# Shaping a minibinder against a Flavobacterium receiver domain

The target was a response regulator receiver domain-containing protein from Flavobacterium.

Target sequence: MKKHIFIIDDDPISIIILKKNLELIAISEEIVTFSNGKDAFNHLEKEYLKNEQYVIFLDINMPEMNGWEFLNKVEHLITSQNTSIYLLTSSINKADMEKAKQFLLIEKYLSKPICKEVLIEIKEKNKL

Starting binder sequence: SREEFDRILRVLVELGDGDLFEEIFDAVPESERRRFLRLARRFVERQRERLRAEEGDDDEERREARREFREGVDRLEAFVRRAD

Here is the predicted structure of the unmutated complex.
Amino acid sequence: MKKHIFIIDDDPISIIILKKNLELIAISEEIVTFSNGKDAFNHLEKEYLKNEQYVIFLDINMPEMNGWEFLNKVEHLITSQNTSIYLLTSSINKADMEKAKQFLLIEKYLSKPICKEVLIEIKEKNKL
Amino acid sequence: SREEFDRILRVLVELGDGDLFEEIFDAVPESERRRFLRLARRFVERQRERLRAEEGDDDEERREARREFREGVDRLEAFVRRAD
Repeated sequence: MKKHIFIIDDDPISIIILKKNLELIAISEEIVTFSNGKDAFNHLEKEYLKNEQYVIFLDINMPEMNGWEFLNKVEHLITSQNTSIYLLTSSINKADMEKAKQFLLIEKYLSKPICKEVLIEIKEKNKL
Repeated sequence: SREEFDRILRVLVELGDGDLFEEIFDAVPESERRRFLRLARRFVERQRERLRAEEGDDDEERREARREFREGVDRLEAFVRRAD
């Protein structure tokens, strides 16, 4: 089964750090990055396949289309059966944590940068 | 923000890669680069003070981790001096 890893974050520093950390834990899958939610949505709308696996690291705070708006747009397109989304924030808060529970697509709500131990857990859970 | 840069700098020291320092610095907006370098310099100073205060040997694993961290701080300092 083909496996996809997406990073959706408007902060190039966050993308660089996460991509490097994934490479350091021996992720062999191609990592595709998007600097905004619109480009990520357009890619999924065109290329998403129900018989392939997707692991998505999604930043909440993005201009124009934030992480929540992205989730609302993709909920009719993608499914939690083959897609796991890890929602990222610079600062954990209770209101957003409770909001995240309302989305089946969201596997976990995490603070940036994601530590190596948590990334290893994500790798193992998704059989990457 | 300052807290965000501090968090980034700790990760950079742990990863210990000069190419990563360049990539991150190139991604910092030009208007923030002087501030980033100033914060990185202060971060290096704080880490060196902490490392000096942590004298006294534990087991071998802890000594090796401290040595690796010090090497990362050295590499970051060298980058900061070169970029200045």

Every structure and binding effect described here was predicted by computation, not measured.

## Helix 1 and the surface around target L24

The first variant, E4R/L15I, was a better predicted binder than the starting sequence and became the working design. In the binder's first helix, E4 had placed a negative charge near target D11, and arginine turned that likely repulsion into a salt bridge. Further along, L15 had rested against target L24, whereas I15 also reached K20, whose long side chain offers nonpolar surface below its charged tip. Binder R7 gained a hydrogen bond to the backbone of target S90. Either substitution could have supplied the benefit.

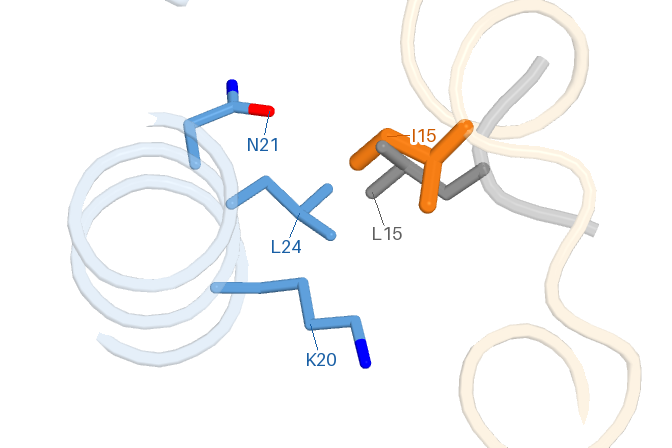
L15I beside target K20, N21 and L24, with the old side chain gray, the new one orange and the target's residues blue. In every panel, a dashed line is a polar contact in that particular model; a bond that most other predictions lack is treated as absent in the text.

The calculation strongly disfavored I15Q/A27F, which yielded no reliable model of the complex. Glutamine put a polar amide where isoleucine had covered target K20 and L24. In helix 2, a large ring replaced an alanine that had only grazed target I13 and I16. Lost nonpolar contact and crowding were both plausible causes.

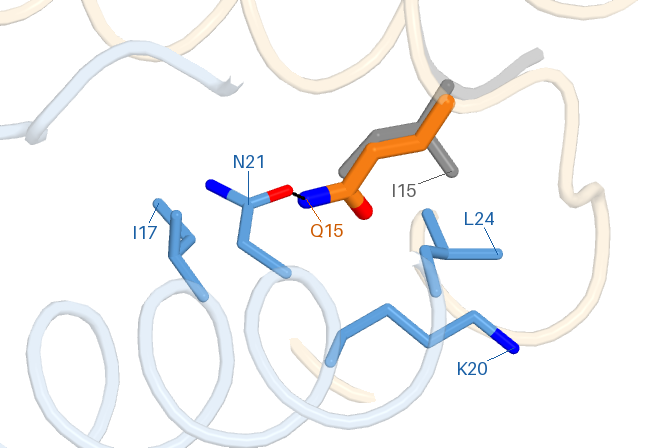
I15Q with target I17, K20, N21 and L24.

## Helix 2, its neighbors and the scaffold behind

I24V/E55A was favored by the calculation and was carried forward. Binder I24 had lain against target I13, I16 and I17, while the shorter valine contacted only I13 in this model. Position 55, in a loop, had no persistent contact before or after. A smaller side chain may have let helix 2 settle more comfortably, but the contacts alone did not explain the gain.

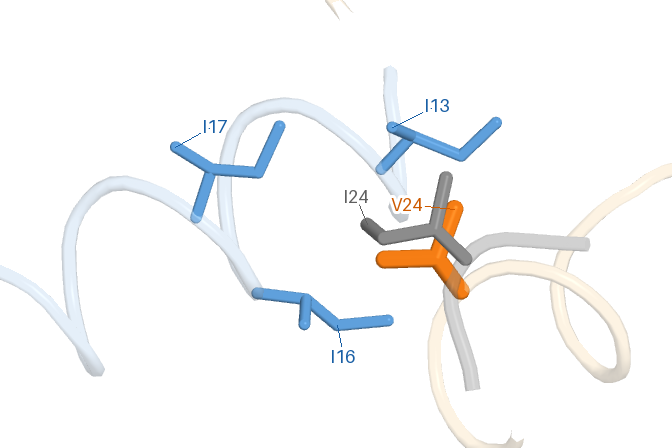
I24V with target I13, I16 and I17.

R7A/V11A/A27N gave a better predicted binder, and all three substitutions entered the working design. Binder position 7 gave up its hydrogen bond to target S90 and, as alanine, sat against P113. Alanine at 11 kept the valine's contact with target P113 and added I17. In helix 2, N27 extended the alanine's contact with target P12 to I13 and I16, and binder I15 now met target N21 as well. Smaller side chains may have let helix 1 approach more closely, although no substitution was tested alone.

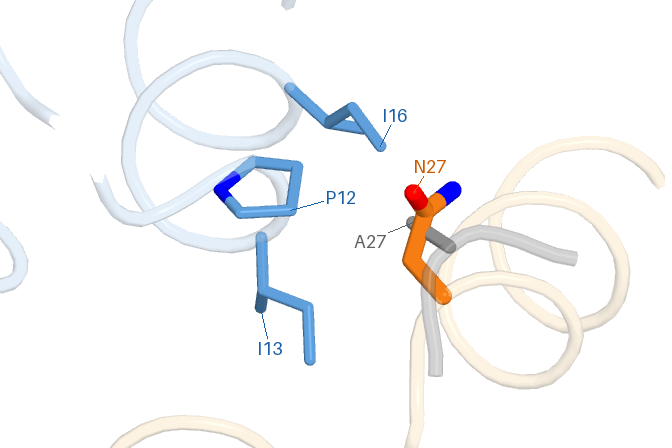
A27N with target P12, I13 and I16.

With R38E/A65K, predicted binding was essentially unchanged, so the working design stayed as it was. These positions lay in binder helices 3 and 4, and neither engaged the target consistently in either form, which probably explained why the altered charges mattered so little.

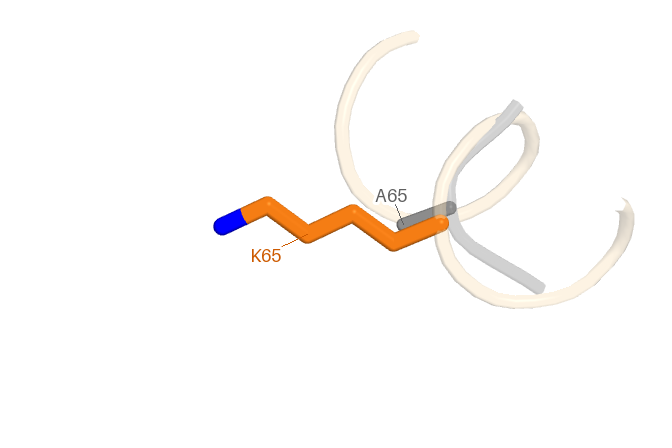
A65K, with no target residue near enough to draw.

The calculation favored L20V/E23R, which became the working design. Both helix 2 positions kept their partners: binder 20 lay against target K20, and binder 23 against target I16. Arginine, like glutamate, can lay the nonpolar part of its side chain on an isoleucine while its charge stays in water. Elsewhere, binder E14 gained a backbone hydrogen bond to target K116, and binder N27 lost touch with I16. A small shift of the whole binder may therefore have mattered more than either local contact.

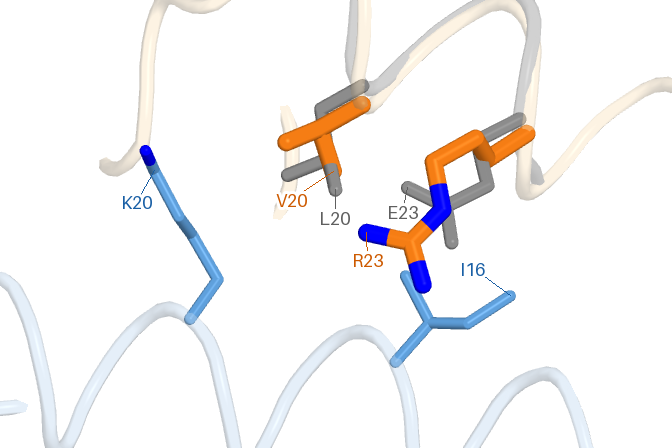
L20V and E23R with target I16 and K20.

A65K/F69L was neither favored nor disfavored and was not kept. Both residues belonged to binder helix 4 and made no lasting contact with the target before or after substitution. As in the earlier variant containing A65K, this part of the scaffold appeared to have little influence.

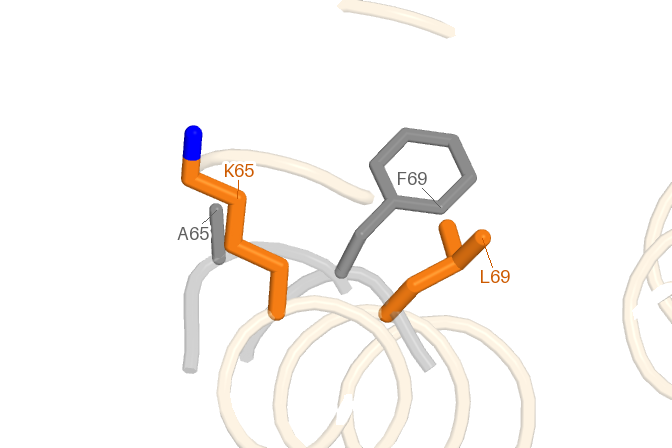
A65K and F69L, with no target residue within drawing range.

## The nonpolar center around target I13 and I17

I8L/A11L/V24L was a much poorer predicted binder, with no dependable bound arrangement. In the working design, binder I8 lay against target I13 and I17, A11 against I17 and P113, and V24 against I13 and I16. Leucine preserved the nonpolar chemistry but moved the branch point at 8 and added bulk at 11 and 24. This suggested that shape mattered here as well as hydrophobicity, without identifying which position was responsible.

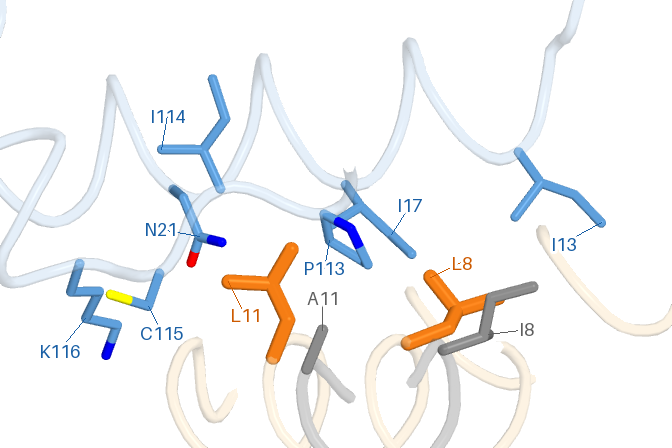
I8L and A11L, laid onto the working design's pose, with target I13, I17, N21 and P113 through K116.

A11V/I15V/V28I was also strongly disfavored, though a complex could still be modelled. Binder V11 retained the contacts with target I17 and P113, and loop residue 28 merely brushed target I13 in both forms. Shortening binder I15 to valine kept target K20 and L24 but gave up I17 and N21, and the backbone hydrogen bond from binder E14 to target K116 disappeared. Valine had occupied position 11 in earlier working designs, so the penalty may have reflected the combination, with helix 1 both raised at 11 and less well supported at 15.

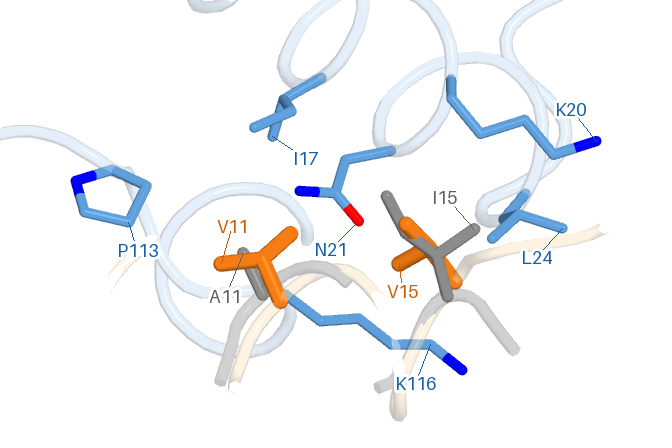
I15V and A11V with target I17, K20, N21, L24, P113 and K116.

The variant V24I/N27R proved a far poorer predicted binder. Restoring isoleucine at binder position 24 added target I17 to the valine's contacts with I13 and I16, and R27 touched target P12 and I13 just as asparagine had. The contacts did not account for the decline. It was consistent with the earlier gain that accompanied I24V, but the long, charged arginine could equally have been at fault.

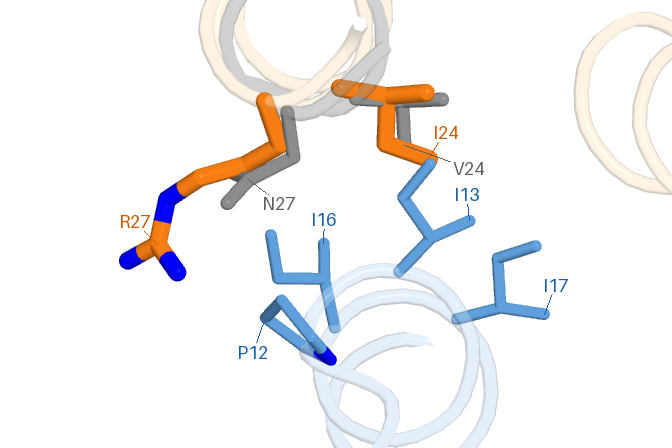
V24I and N27R with target P12, I13, I16 and I17.

V24D/V28L was heavily disfavored and produced no trustworthy complex. Aspartate introduced a charge where binder V24 had covered target I13 and I16. Stripping water from a carboxylate is costly when only hydrocarbon surrounds it, which made this the likelier cause. Position 28 had only skimmed target I13, though a contribution from leucine could not be excluded.

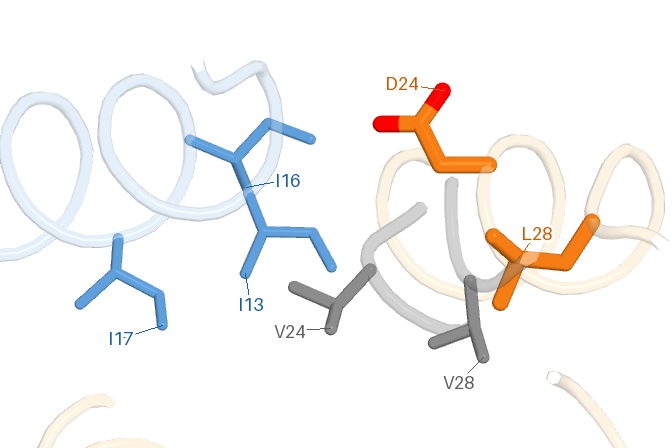
V24D and V28L, superimposed on the working design's pose, with target I13, I16 and I17.

## The rim and the outlying positions

A7R/E54L left predicted binding about level and was set aside. Arginine at binder position 7 kept the contact with target P113 and recovered the hydrogen bond to the S90 backbone, while position 54 in helix 3 remained without a steady partner. The added bond brought no evident advantage, perhaps because it replaced equally good bonds to water.

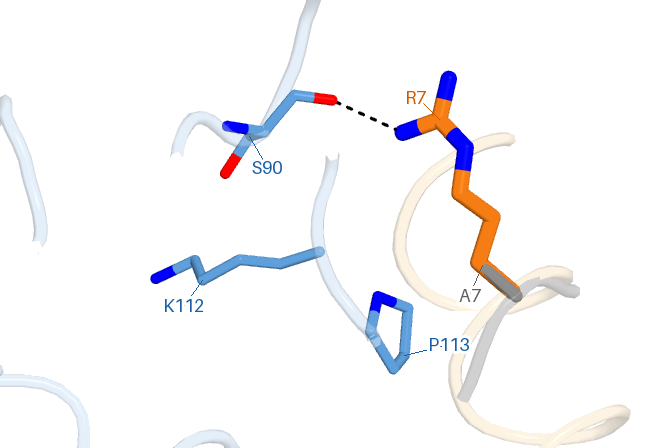
A7R with target S90, K112 and P113.

The calculation was similarly indifferent to R2A/R35L, and the working design was retained. Neither arginine, in binder helix 1 or helix 3, had held a stable contact with the target, and their nonpolar replacements made none.

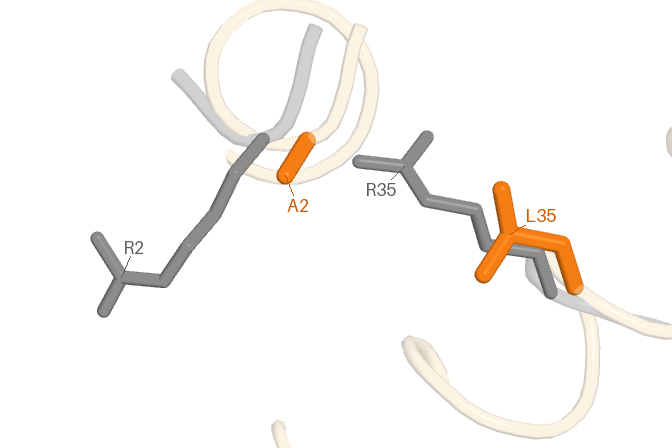
R2A and R35L, with no target residue close enough to show.

N27H/R46A was a markedly poorer predicted binder, and its placement on the target was uncertain. Binder N27 had fitted against target P12 and I13, where a larger, rigid histidine ring may have been hard to accommodate. R46 in helix 3 had made no regular target contact, so suspicion fell mainly on position 27, although an effect on the binder's fold remained possible.

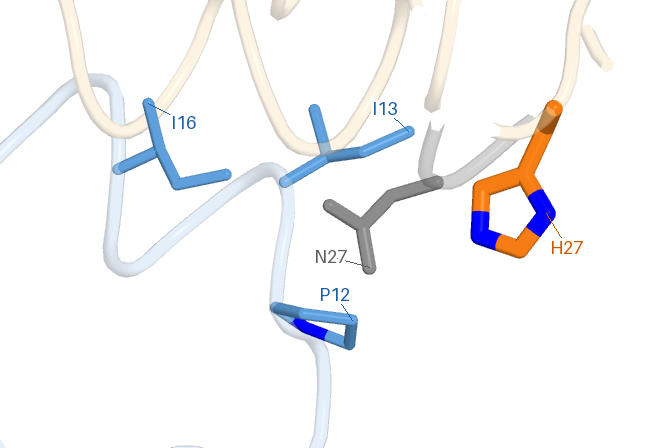
N27H, placed on the working design's pose, with target P12, I13 and I16.

## Charged residues and the face toward target P113

R4E/E14R/D17N was sharply disfavored, leaving no credible bound model. Glutamate at binder position 4 restored a like charge where arginine had paired with target D11. Position 14, which had made the backbone hydrogen bond to target K116, now carried the same charge as that lysine. Binder loop residue D17 had both lain against target K20 and formed a salt bridge with it, which neutral asparagine could not reproduce. The starting design had bound in the model with E4, so the combined loss of charge complementarity seemed a better explanation than that reversal alone.

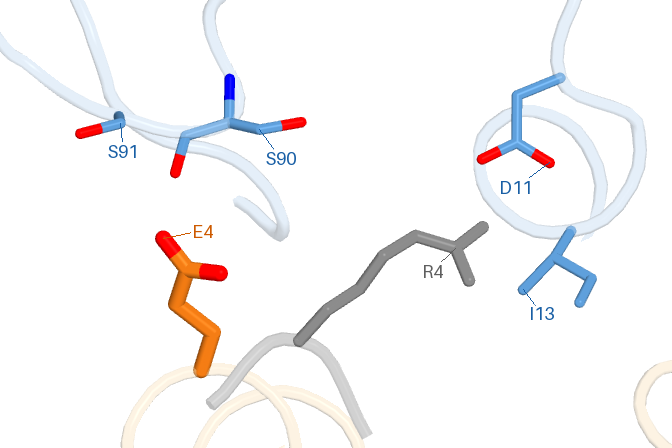
R4E, overlaid on the working design's pose, with target D11, I13, S90 and S91.

A11Y/N27Q made a far poorer predicted binder, again without a convincing complex. Tyrosine demanded much more room than the binder's alanine had occupied against target I17 and P113, and glutamine lengthened the side chain facing target P12 and I13. Crowding at either site could have disturbed the fit.

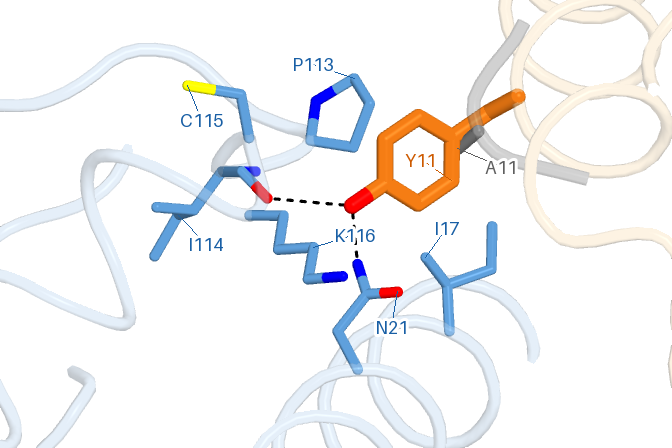
A11Y with target I17, N21 and P113 through K116.

The calculation strongly disfavored A11I/E14K. Binder I11 still touched target I17 and P113, but K14 lost the backbone hydrogen bond to target K116 and found no stable replacement. A backbone bond does not require a particular side chain, so its loss suggested a displaced helix. Extra bulk at 11 could have caused that, as could repulsion between the two lysines.

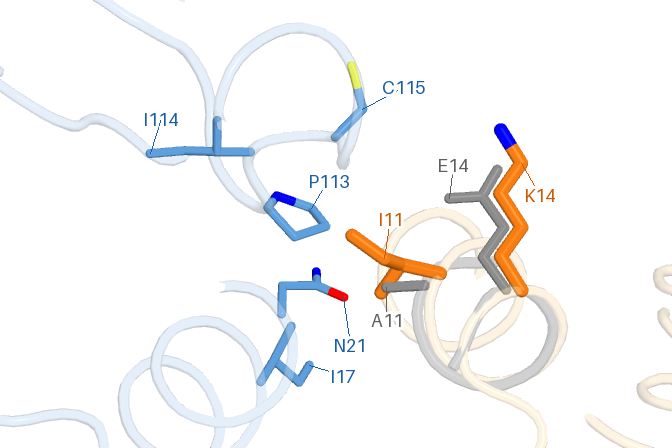
A11I and E14K with target I17, N21, P113, I114 and C115.

## The assembled interface

The best design was the one reached with L20V/E23R. It differed from the start by E4R/R7A/V11A/L15I/L20V/E23R/I24V/A27N/E55A and was a far better predicted binder, with a confidently modelled interface.

Final binder sequence: SRERFDAILRALVEIGDGDVFERVFDNVPESERRRFLRLARRFVERQRERLRAEAGDDDEERREARREFREGVDRLEAFVRRAD

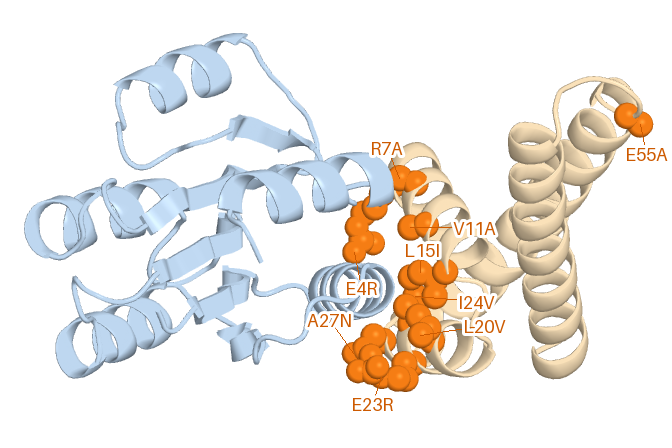
The whole final complex, with the target pale blue, the binder pale orange and the side chains that differ from the start as orange spheres.

The predictions favored a closely fitted nonpolar center, supplied by binder helices 1 and 2, over target I13, I16, I17 and P113. Binder I8 and V24 covered the isoleucines, a small alanine at 11 faced I17 and P113, and I15 spanned target I17, K20, N21 and L24. Around this center, the favored design placed binder V20 against target K20, R23 against I16 and a compact N27 against P12 and I13. Its polar anchors were the salt bridges from binder R4 to target D11 and from binder D17 to target K20, together with the backbone hydrogen bond from binder E14 to target K116. Binder position 7 accepted alanine or arginine, and several positions away from the target changed with little effect.

Because substitutions came in groups, the cautions applied to combinations more firmly than to single residues. The calculation disfavored variants that enlarged binder A11 or V24, put a side chain bigger than asparagine at 27, shortened I15 or made it polar, introduced a charge at 24, or disrupted the charges facing target D11, K20 and K116.